# Reshaping a nanobody against a regulator of ribonuclease activity B domain

Our target was a regulator of ribonuclease activity B domain-containing protein from Alteromonadales, and the site was a helical face with the strands beside it. Every structure and binding outcome here was computed, not measured.

Target sequence: MQYPNDENGQVLQSMFERGVNLNREYEIDFFHLFNDEESAVKMAYEVDHSYENIKVKIYTNDVSKGFDVYVSVNMAPTHENITHVEVTFADIATKYGGKSDGWGFESEYNKPLKQDK

Starting nanobody: QVQLQESGGGSVQAGGSLKLSCAASGRTIEIYAVGWFRQAPGQDREFVATIFRSGSTDYADSVKGRFTISRDNAKNTGYLQMNSLKPEDTAVYYCAAIISDTDESSYYELYWGQGTQVTVSS

The predicted pose of the binder on its target:
């Protein structure tokens, strides 16, 4: 119920207070920003080596000319799981000149419930 | 929806050559990058080569000067020409491709082939 008093802990505490069930698995996305295409591709290749059952997507932004690498992991969003995976992928992103840009997942409590309308 | 079809593996004597192909199929294929990895028994998957959308290439030190990666965008196919093959090149070779299969190429996704065996005998 109580979470560490760091950035991830505050996010998890907020989710808990909104009614998110943190004891189940979600598809959790980890975001990484790159300025160049080849670096984003190199990160994408390497993260598959780190974990099984990982999805990797590269998003391009025609306006900013940036490249976003989304790494998706199916797991329970415990503080330990989130922080370990975030650090692992942030280290890989930094190796190729990118940076970590947060994480998130969709849950049923992030959407309006039809029954209350 | 995207499928990668690898071909060109087989057995060859040391000093010989093989050419691997990796063909992507789907509705509207755009290849962002294609690369090759290999895995020998009991070892981790190892990077071999990649070619980017720009045409730039990168190679593992162990294959530089012997292997050449290329692509044919009209055929949605990547190629790995392997020359001067050595017994230590024996492995299952995997194609890795970053591909979009929509007209609205908002993102590209990493796909792997099933692997093709390359065996180099003395």
């Amino acid at each position: 119920m109580q979470y560490p008093n760091d950035e991830n802990g505050q996010v998890l505490q907020s989710m808990f207070e909104r009614g998110v069930n943190l004891n189940r698995e979600y598809e959790i996305d980890f975001f990484h920003l790159f300025n160049d295409e080849e670096s984003a591709v190199k990160m994408a290749y390497e993260v598959d080596h780190s974990y099984e059952n990982i999805k990797v997507k590269i998003y391009t932004n025609d306006v900013s000319k940036g490249f976003d690498v989304y790494v998706s992991v199916n797991m329970a969003p415990t503080h330990e799981n989130i922080t370990h995976v975030e650090v692992t992928f942030a280290d890989i992103a930094t190796k190729y000149g990118g940076k970590s840009d947060g994480w998130g997942f969709e849950s049923e409590y992030n959407k309006p419930l039809k029954q209350d309308k | 929806q995207v499928q990668l079809q690898e071909s060109g593996g087989g057995s060859v004597q040391a000093g010989g050559s093989l050419k691997l192909s990796c063909a992507a199929s789907g509705r509207t294929i755009e290849i962002y990058a294609v690369g090759w990895f290999r895995q020998a028994p009991g070892q981790d998957r190892e990077f071999v080569a990649t070619i980017f959308r720009s045409g730039s290439t990168d190679y593992a030190d162990s294959v530089k000067g012997r292997f050449t990666i290329s692509r044919d965008n009209a055929k949605n196919t990547g190629y790995l020409q392997m020359n001067s093959l050595k017994p230590e090149d024996t492995a299952v070779y995997y194609c890795a491709a970053i591909i979009s299969d929509t007209d609205e190429s908002s993102y590209y996704e990493l796909y792997w082939g099933q692997g093709t065996q390359v065996t180099v005998s003395s």

Numbering runs sequentially along each chain, without an antibody scheme. The target's helical face ran from E37 to H49, and its strands contributed V56 through T60, plus F67. The binder's CDR1 and CDR2 mostly met the helix, while CDR3 lay along a strand. Each round began from the baseline, the best design up to that point.

## Round 1: G35F

The sequence containing G35F was predicted to bind far more loosely. The binder's CDR1 glycine had made a backbone hydrogen bond to target Y45, whereas the variant could not be placed reliably. There was probably no room for a ring here.

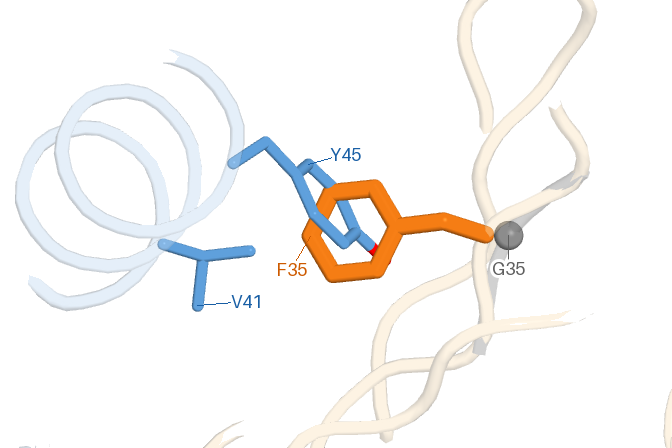
G35F overlaid on the earlier pose near target V41 and Y45, with the old side chain gray, the new orange and target residues blue. Dashes in these pictures mark polar contacts in a single prediction; the text follows the consensus of the predictions, so the two can differ.

## Round 2: F52S and D58G

This CDR2 variant was expected to associate less readily than the baseline. Binder F52 had covered target E38 and V41; serine instead hydrogen-bonded to target E37. Binder position 58 lost its faint contact with target K42. Losing the aromatic cover may have been the cost, though the substitutions were not separated.

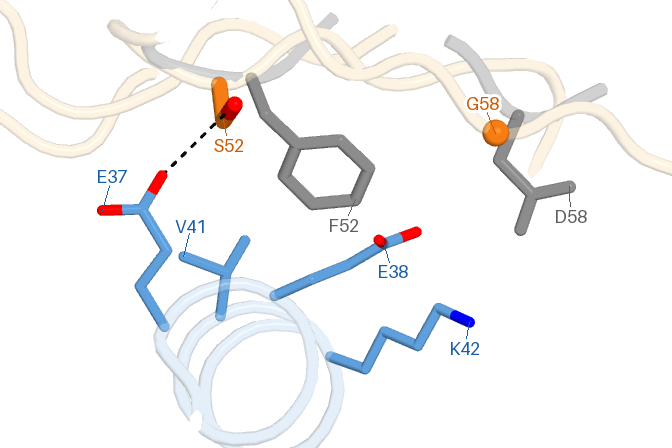
F52S and D58G with target E37, E38, V41 and K42.

## Round 3: Y107A, Y108V and L110Y

Per the model, these CDR3 substitutions probably lowered affinity. Binder A107 kept target Y59 but lost K57, while V108 retained backbone pairing with target I58 and added side-chain contact. Binder Y110 still met target Y45 and D48 but lost the backbone bond to V56. CDR1 also lost hydrogen bonds, suggesting a wider shift.

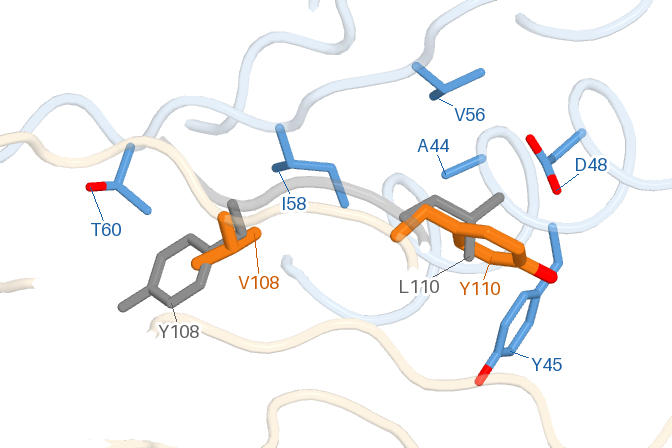
L110Y and Y108V with target Y45, D48, V56 and I58.

## Round 4: I98Q, Y107H and L110F

With these present, the binder's predicted hold loosened sharply, and no dependable pose emerged. In CDR3, I98 had rested against target V41 and I58, Y107 against K57 and Y59, and L110 against Y45 and D48. A polar glutamine seemed ill suited to the first, greasy patch, but any of the substitutions could have contributed.

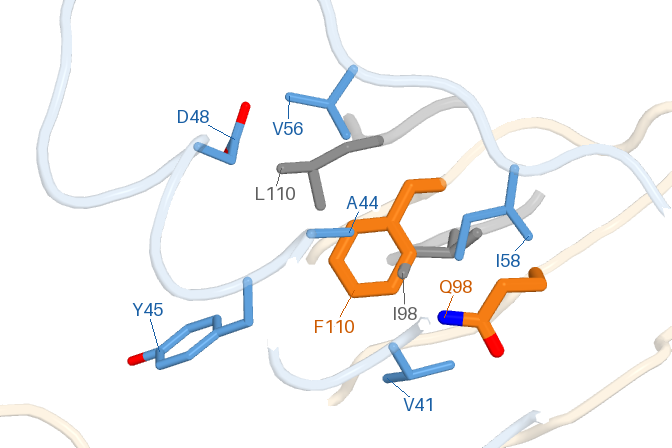
L110F and I98Q with target V41, Y45, D48 and I58.

## Round 5: Y107G, Y108V and E109W

Note that this combination greatly weakened predicted affinity. The original CDR3 residues had lain along target K57, I58 and Y59; the variant's placement was uncertain. Flexible glycine may have loosened the strand pairing, while tryptophan removed a negative charge beside target K57.

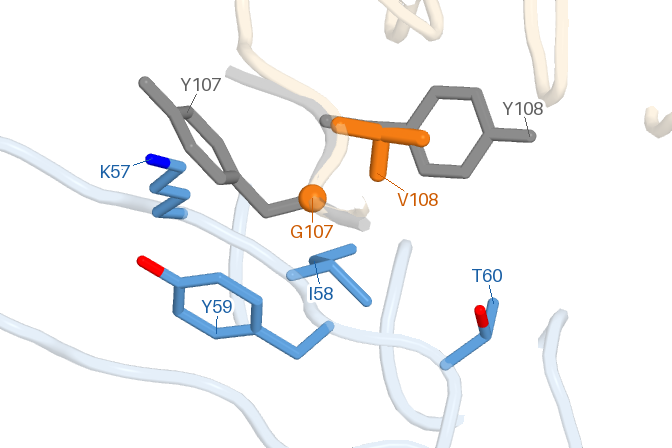
Y108V and Y107G with target K57, I58, Y59 and T60.

## Round 6: S106R, Y107M and E109W

The sequence containing these was modelled as binding much more loosely, without a trustworthy pose. Binder S106 had only grazed the target strand, while Y107 and E109 had both met target K57. Adding arginine and removing glutamate near that lysine may have been unfavorable.

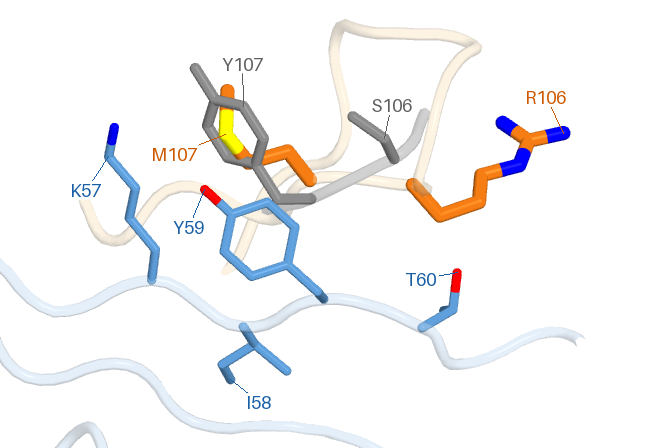
Y107M and S106R with target K57, I58, Y59 and T60.

## Round 7: F52D, R53E and Y108E

This variant was predicted to associate far less readily, and its position was unresolved. Binder F52 had covered target E38 and V41, R53 had formed a salt bridge with target E37, and Y108 had paired with target I58. The new acids were plausibly repelled by the target's glutamates.

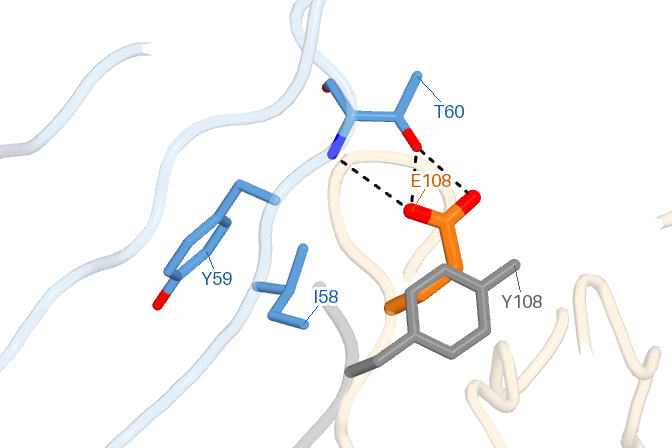
Y108E with target I58, Y59 and T60.

## Round 8: S106Q and Y107A

According to the model, this pair left affinity about the same, so the baseline stayed. Binder Q106 skimmed the target strand as serine had, and A107 kept target Y59 while losing K57. The ring at 107 therefore seemed dispensable, at least alongside Q106.

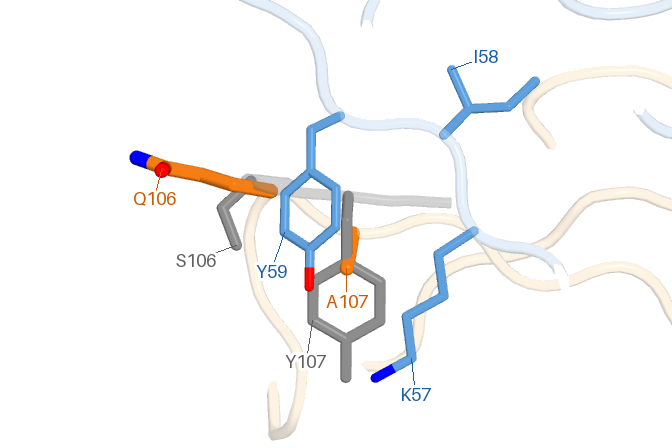
Y107A and S106Q with target K57, I58 and Y59.

## Round 9: V34F and D58T

With this pair, the predicted hold tightened, and both substitutions entered the baseline. Binder F34 in CDR1, like valine, scarcely reached target Y45. In CDR2, D58 had brushed target K42, whereas T58 settled against target E38. Removing a negative charge near that glutamate may have helped, though neither substitution was tested alone. The gain came even though binder G35 lost its bond to target Y45.

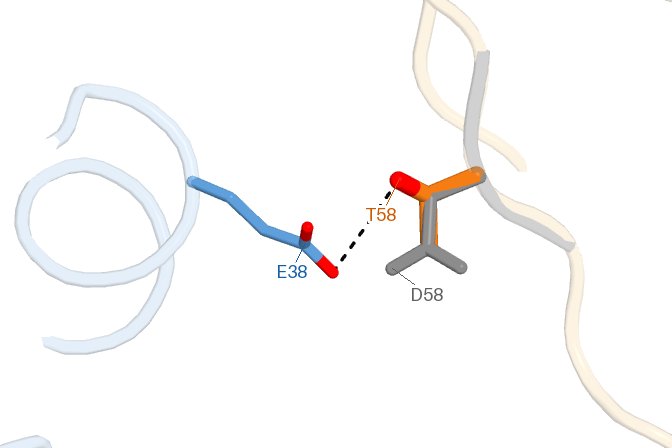
D58T beside target E38, with the two binders superposed.

## Round 10: R53S, A96Y and S106Y

These substitutions severely weakened computed affinity and left no reliable pose. Binder R53 and S106 had made only glancing contacts in this baseline, but A96, at the base of CDR3, had sat against target Y45. A tyrosine there may have crowded the target's ring.

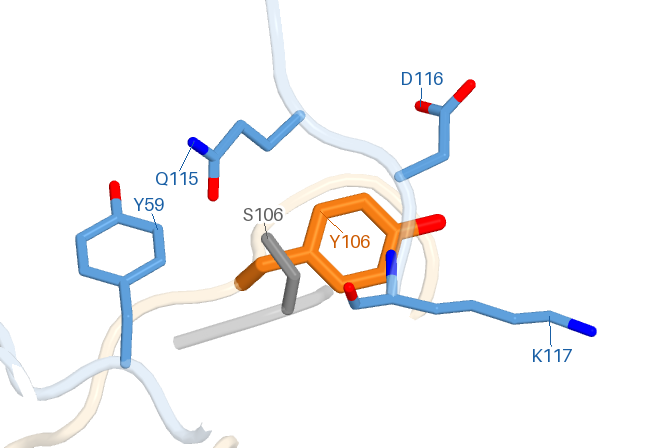
S106Y overlaid on the earlier pose, with target Y59, Q115, D116 and K117.

## Round 11: S56R and L110N

The sequence containing this pair was expected to bind far more loosely and could not be docked with confidence. Binder S56 in CDR2 had hardly met target E37, while L110 had leaned on target Y45 and D48. Polar asparagine was probably a poor replacement for leucine against that aromatic ring.

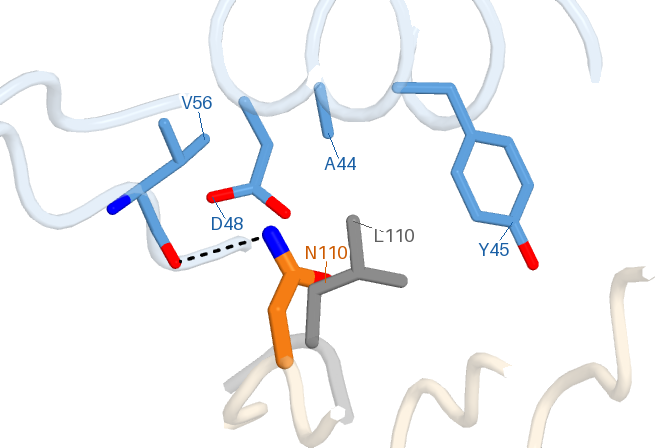
L110N with target A44, Y45, D48 and V56.

## Round 12: S56N, E104K and E109Y

This variant was modelled as associating much less readily. Binder N56 remained marginal at target E37, and position 104 made no lasting contact before or after. Binder E109 had grazed target V56, while Y109 reached K55 and K57. The contacts did not explain the loss, though removing acids from a loop near target lysines may have mattered.

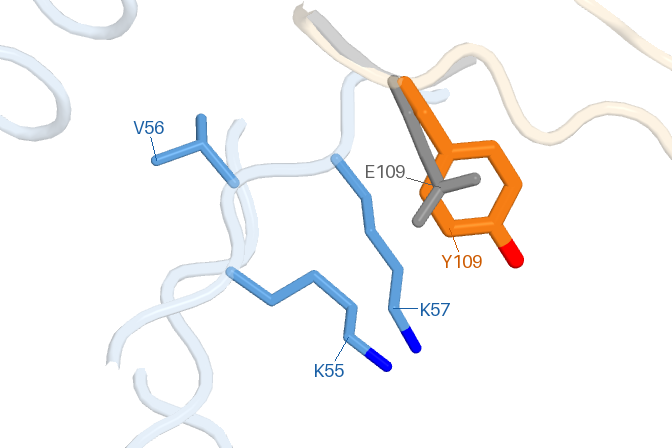
E109Y with target K55, V56 and K57.

## Round 13: T50I, T58N and Y107V

Per the model, these probably reduced affinity. In CDR2, I50 traded threonine's hydrogen bond to target Y45 for nonpolar contact, and N58 left target E38, only brushing K42. Binder V107 kept target Y59 but lost K57. Binder R53 regained its salt bridge with target E37, which was apparently insufficient compensation.

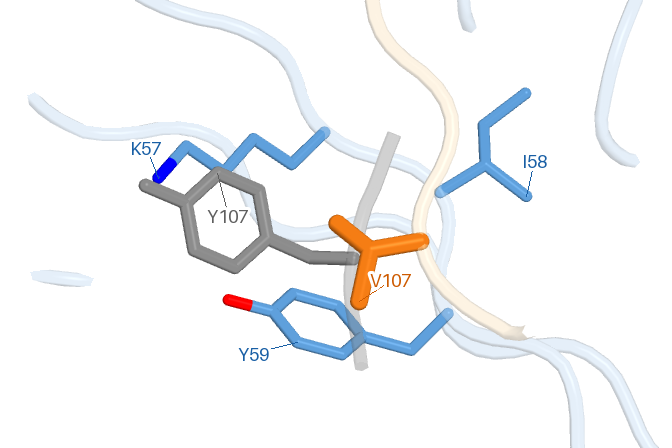
Y107V with target K57, I58 and Y59.

## Round 14: F52H and L110K

Once these were present, the predicted hold slackened greatly, with no convincing pose. Binder F52 had covered target E37, E38 and V41, and L110 had met Y45 and D48. Both nonpolar contacts went to more polar residues, and a possible lysine pairing with target D48 did not rescue the variant.

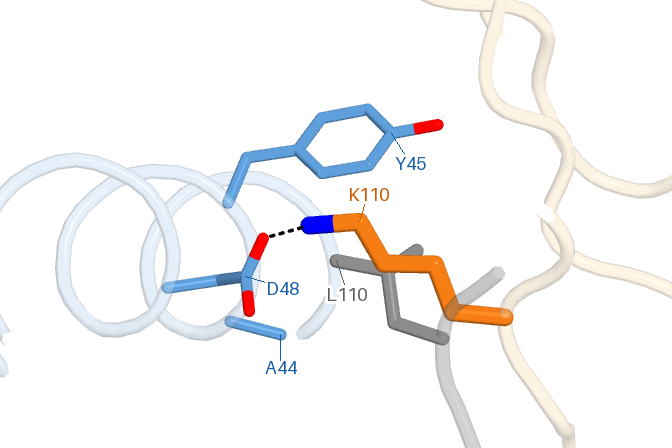
L110K with target A44, Y45 and D48.

## Round 15: Y32I

This single CDR1 substitution improved predicted affinity and joined the baseline. Binder Y32 had hydrogen-bonded to target E37 and reached T60 and F67; isoleucine touched only E37. However, binder A33 and G35 gained backbone hydrogen bonds to target Y45. The smaller side chain may have let the loop seat better.

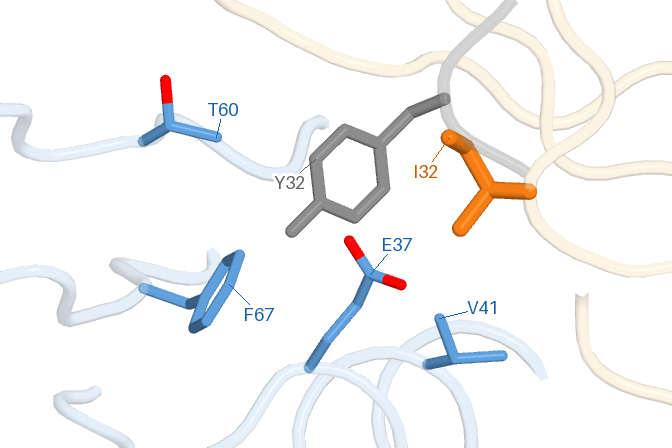
Y32I with target E37, V41, T60 and F67.

## Round 16: L110Y

The sequence containing L110Y alone was predicted to bind far more loosely. Tyrosine kept leucine's contacts with target Y45 and D48 and added A44, but binder A33 and A96 lost their backbone bonds to target Y45. The larger ring probably disturbed the seating around that residue.

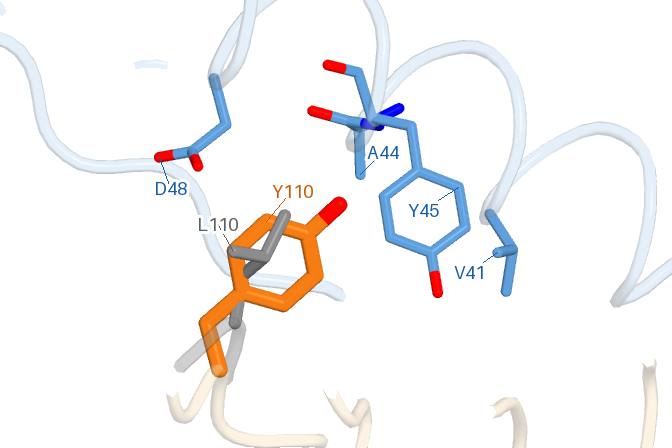
L110Y with target V41, A44, Y45 and D48.

## Round 17: F34Y, S106N and L110I

This variant was expected to associate more readily, and all three substitutions were kept. Binder position 34 remained at the fringe of target Y45. Binder N106 preserved serine's backbone pairing with target T60, adding another hydrogen bond there and contact with Y59. Binder I110 retained target Y45 and D48 and reached A44 without tyrosine's bulk. Either CDR3 change could have helped, but none of the three was isolated.

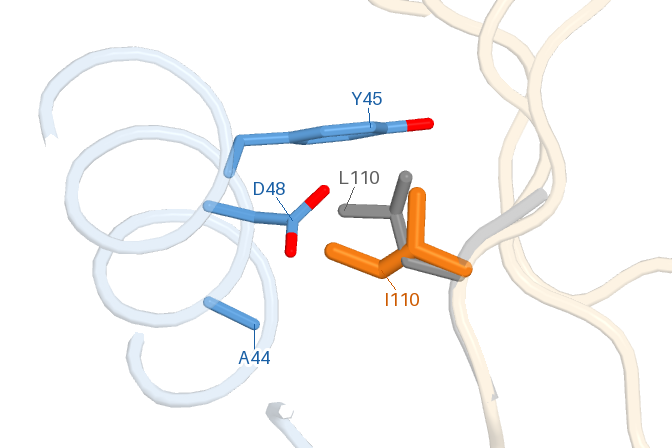
L110I with target A44, Y45 and D48.

## The resulting design

Round 17 gave the best design overall, differing from the start by Y32I, V34Y, D58T, S106N and L110I. It was predicted to bind far better than the starting nanobody, with a confidently modelled interface.

Final sequence: QVQLQESGGGSVQAGGSLKLSCAASGRTIEIIAYGWFRQAPGQDREFVATIFRSGSTTYADSVKGRFTISRDNAKNTGYLQMNSLKPEDTAVYYCAAIISDTDESNYYEIYWGQGTQVTVSS

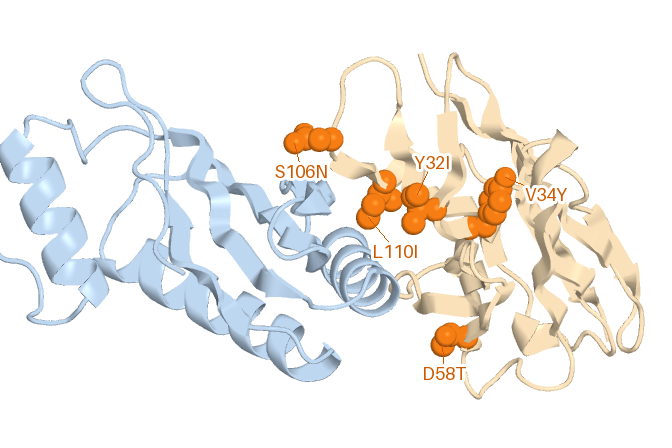
The whole final complex, with the target pale blue, the binder pale orange and side chains differing from the start as orange spheres.

## What this target wanted

The predictions favored a close fit around target Y45. On the binder, that meant glycine at 35, small alanine at 96, and nonpolar I98 spanning target V41, Y45 and I58. Binder position 110 did best with leucine or isoleucine; every aromatic, polar or charged variant fared worse, although only tyrosine was tested alone. Framework F37, R45 and W112, never varied, met the target's Y45, D48 and H49.

Near the target's E37 and E38, the predictions favored isoleucine over tyrosine at binder 32, and designs with aromatic F52, positive R53 and neutral T58. Along the strand, they favored CDR3 backbone pairing through N106 and Y108, with E109 beside target K57, while binder 107 could tolerate alanine.

The modelled outcomes argued against bulk around target Y45, added acids facing the target's glutamates, and polar replacements for nonpolar contacts, though the last two lessons rested on combined substitutions.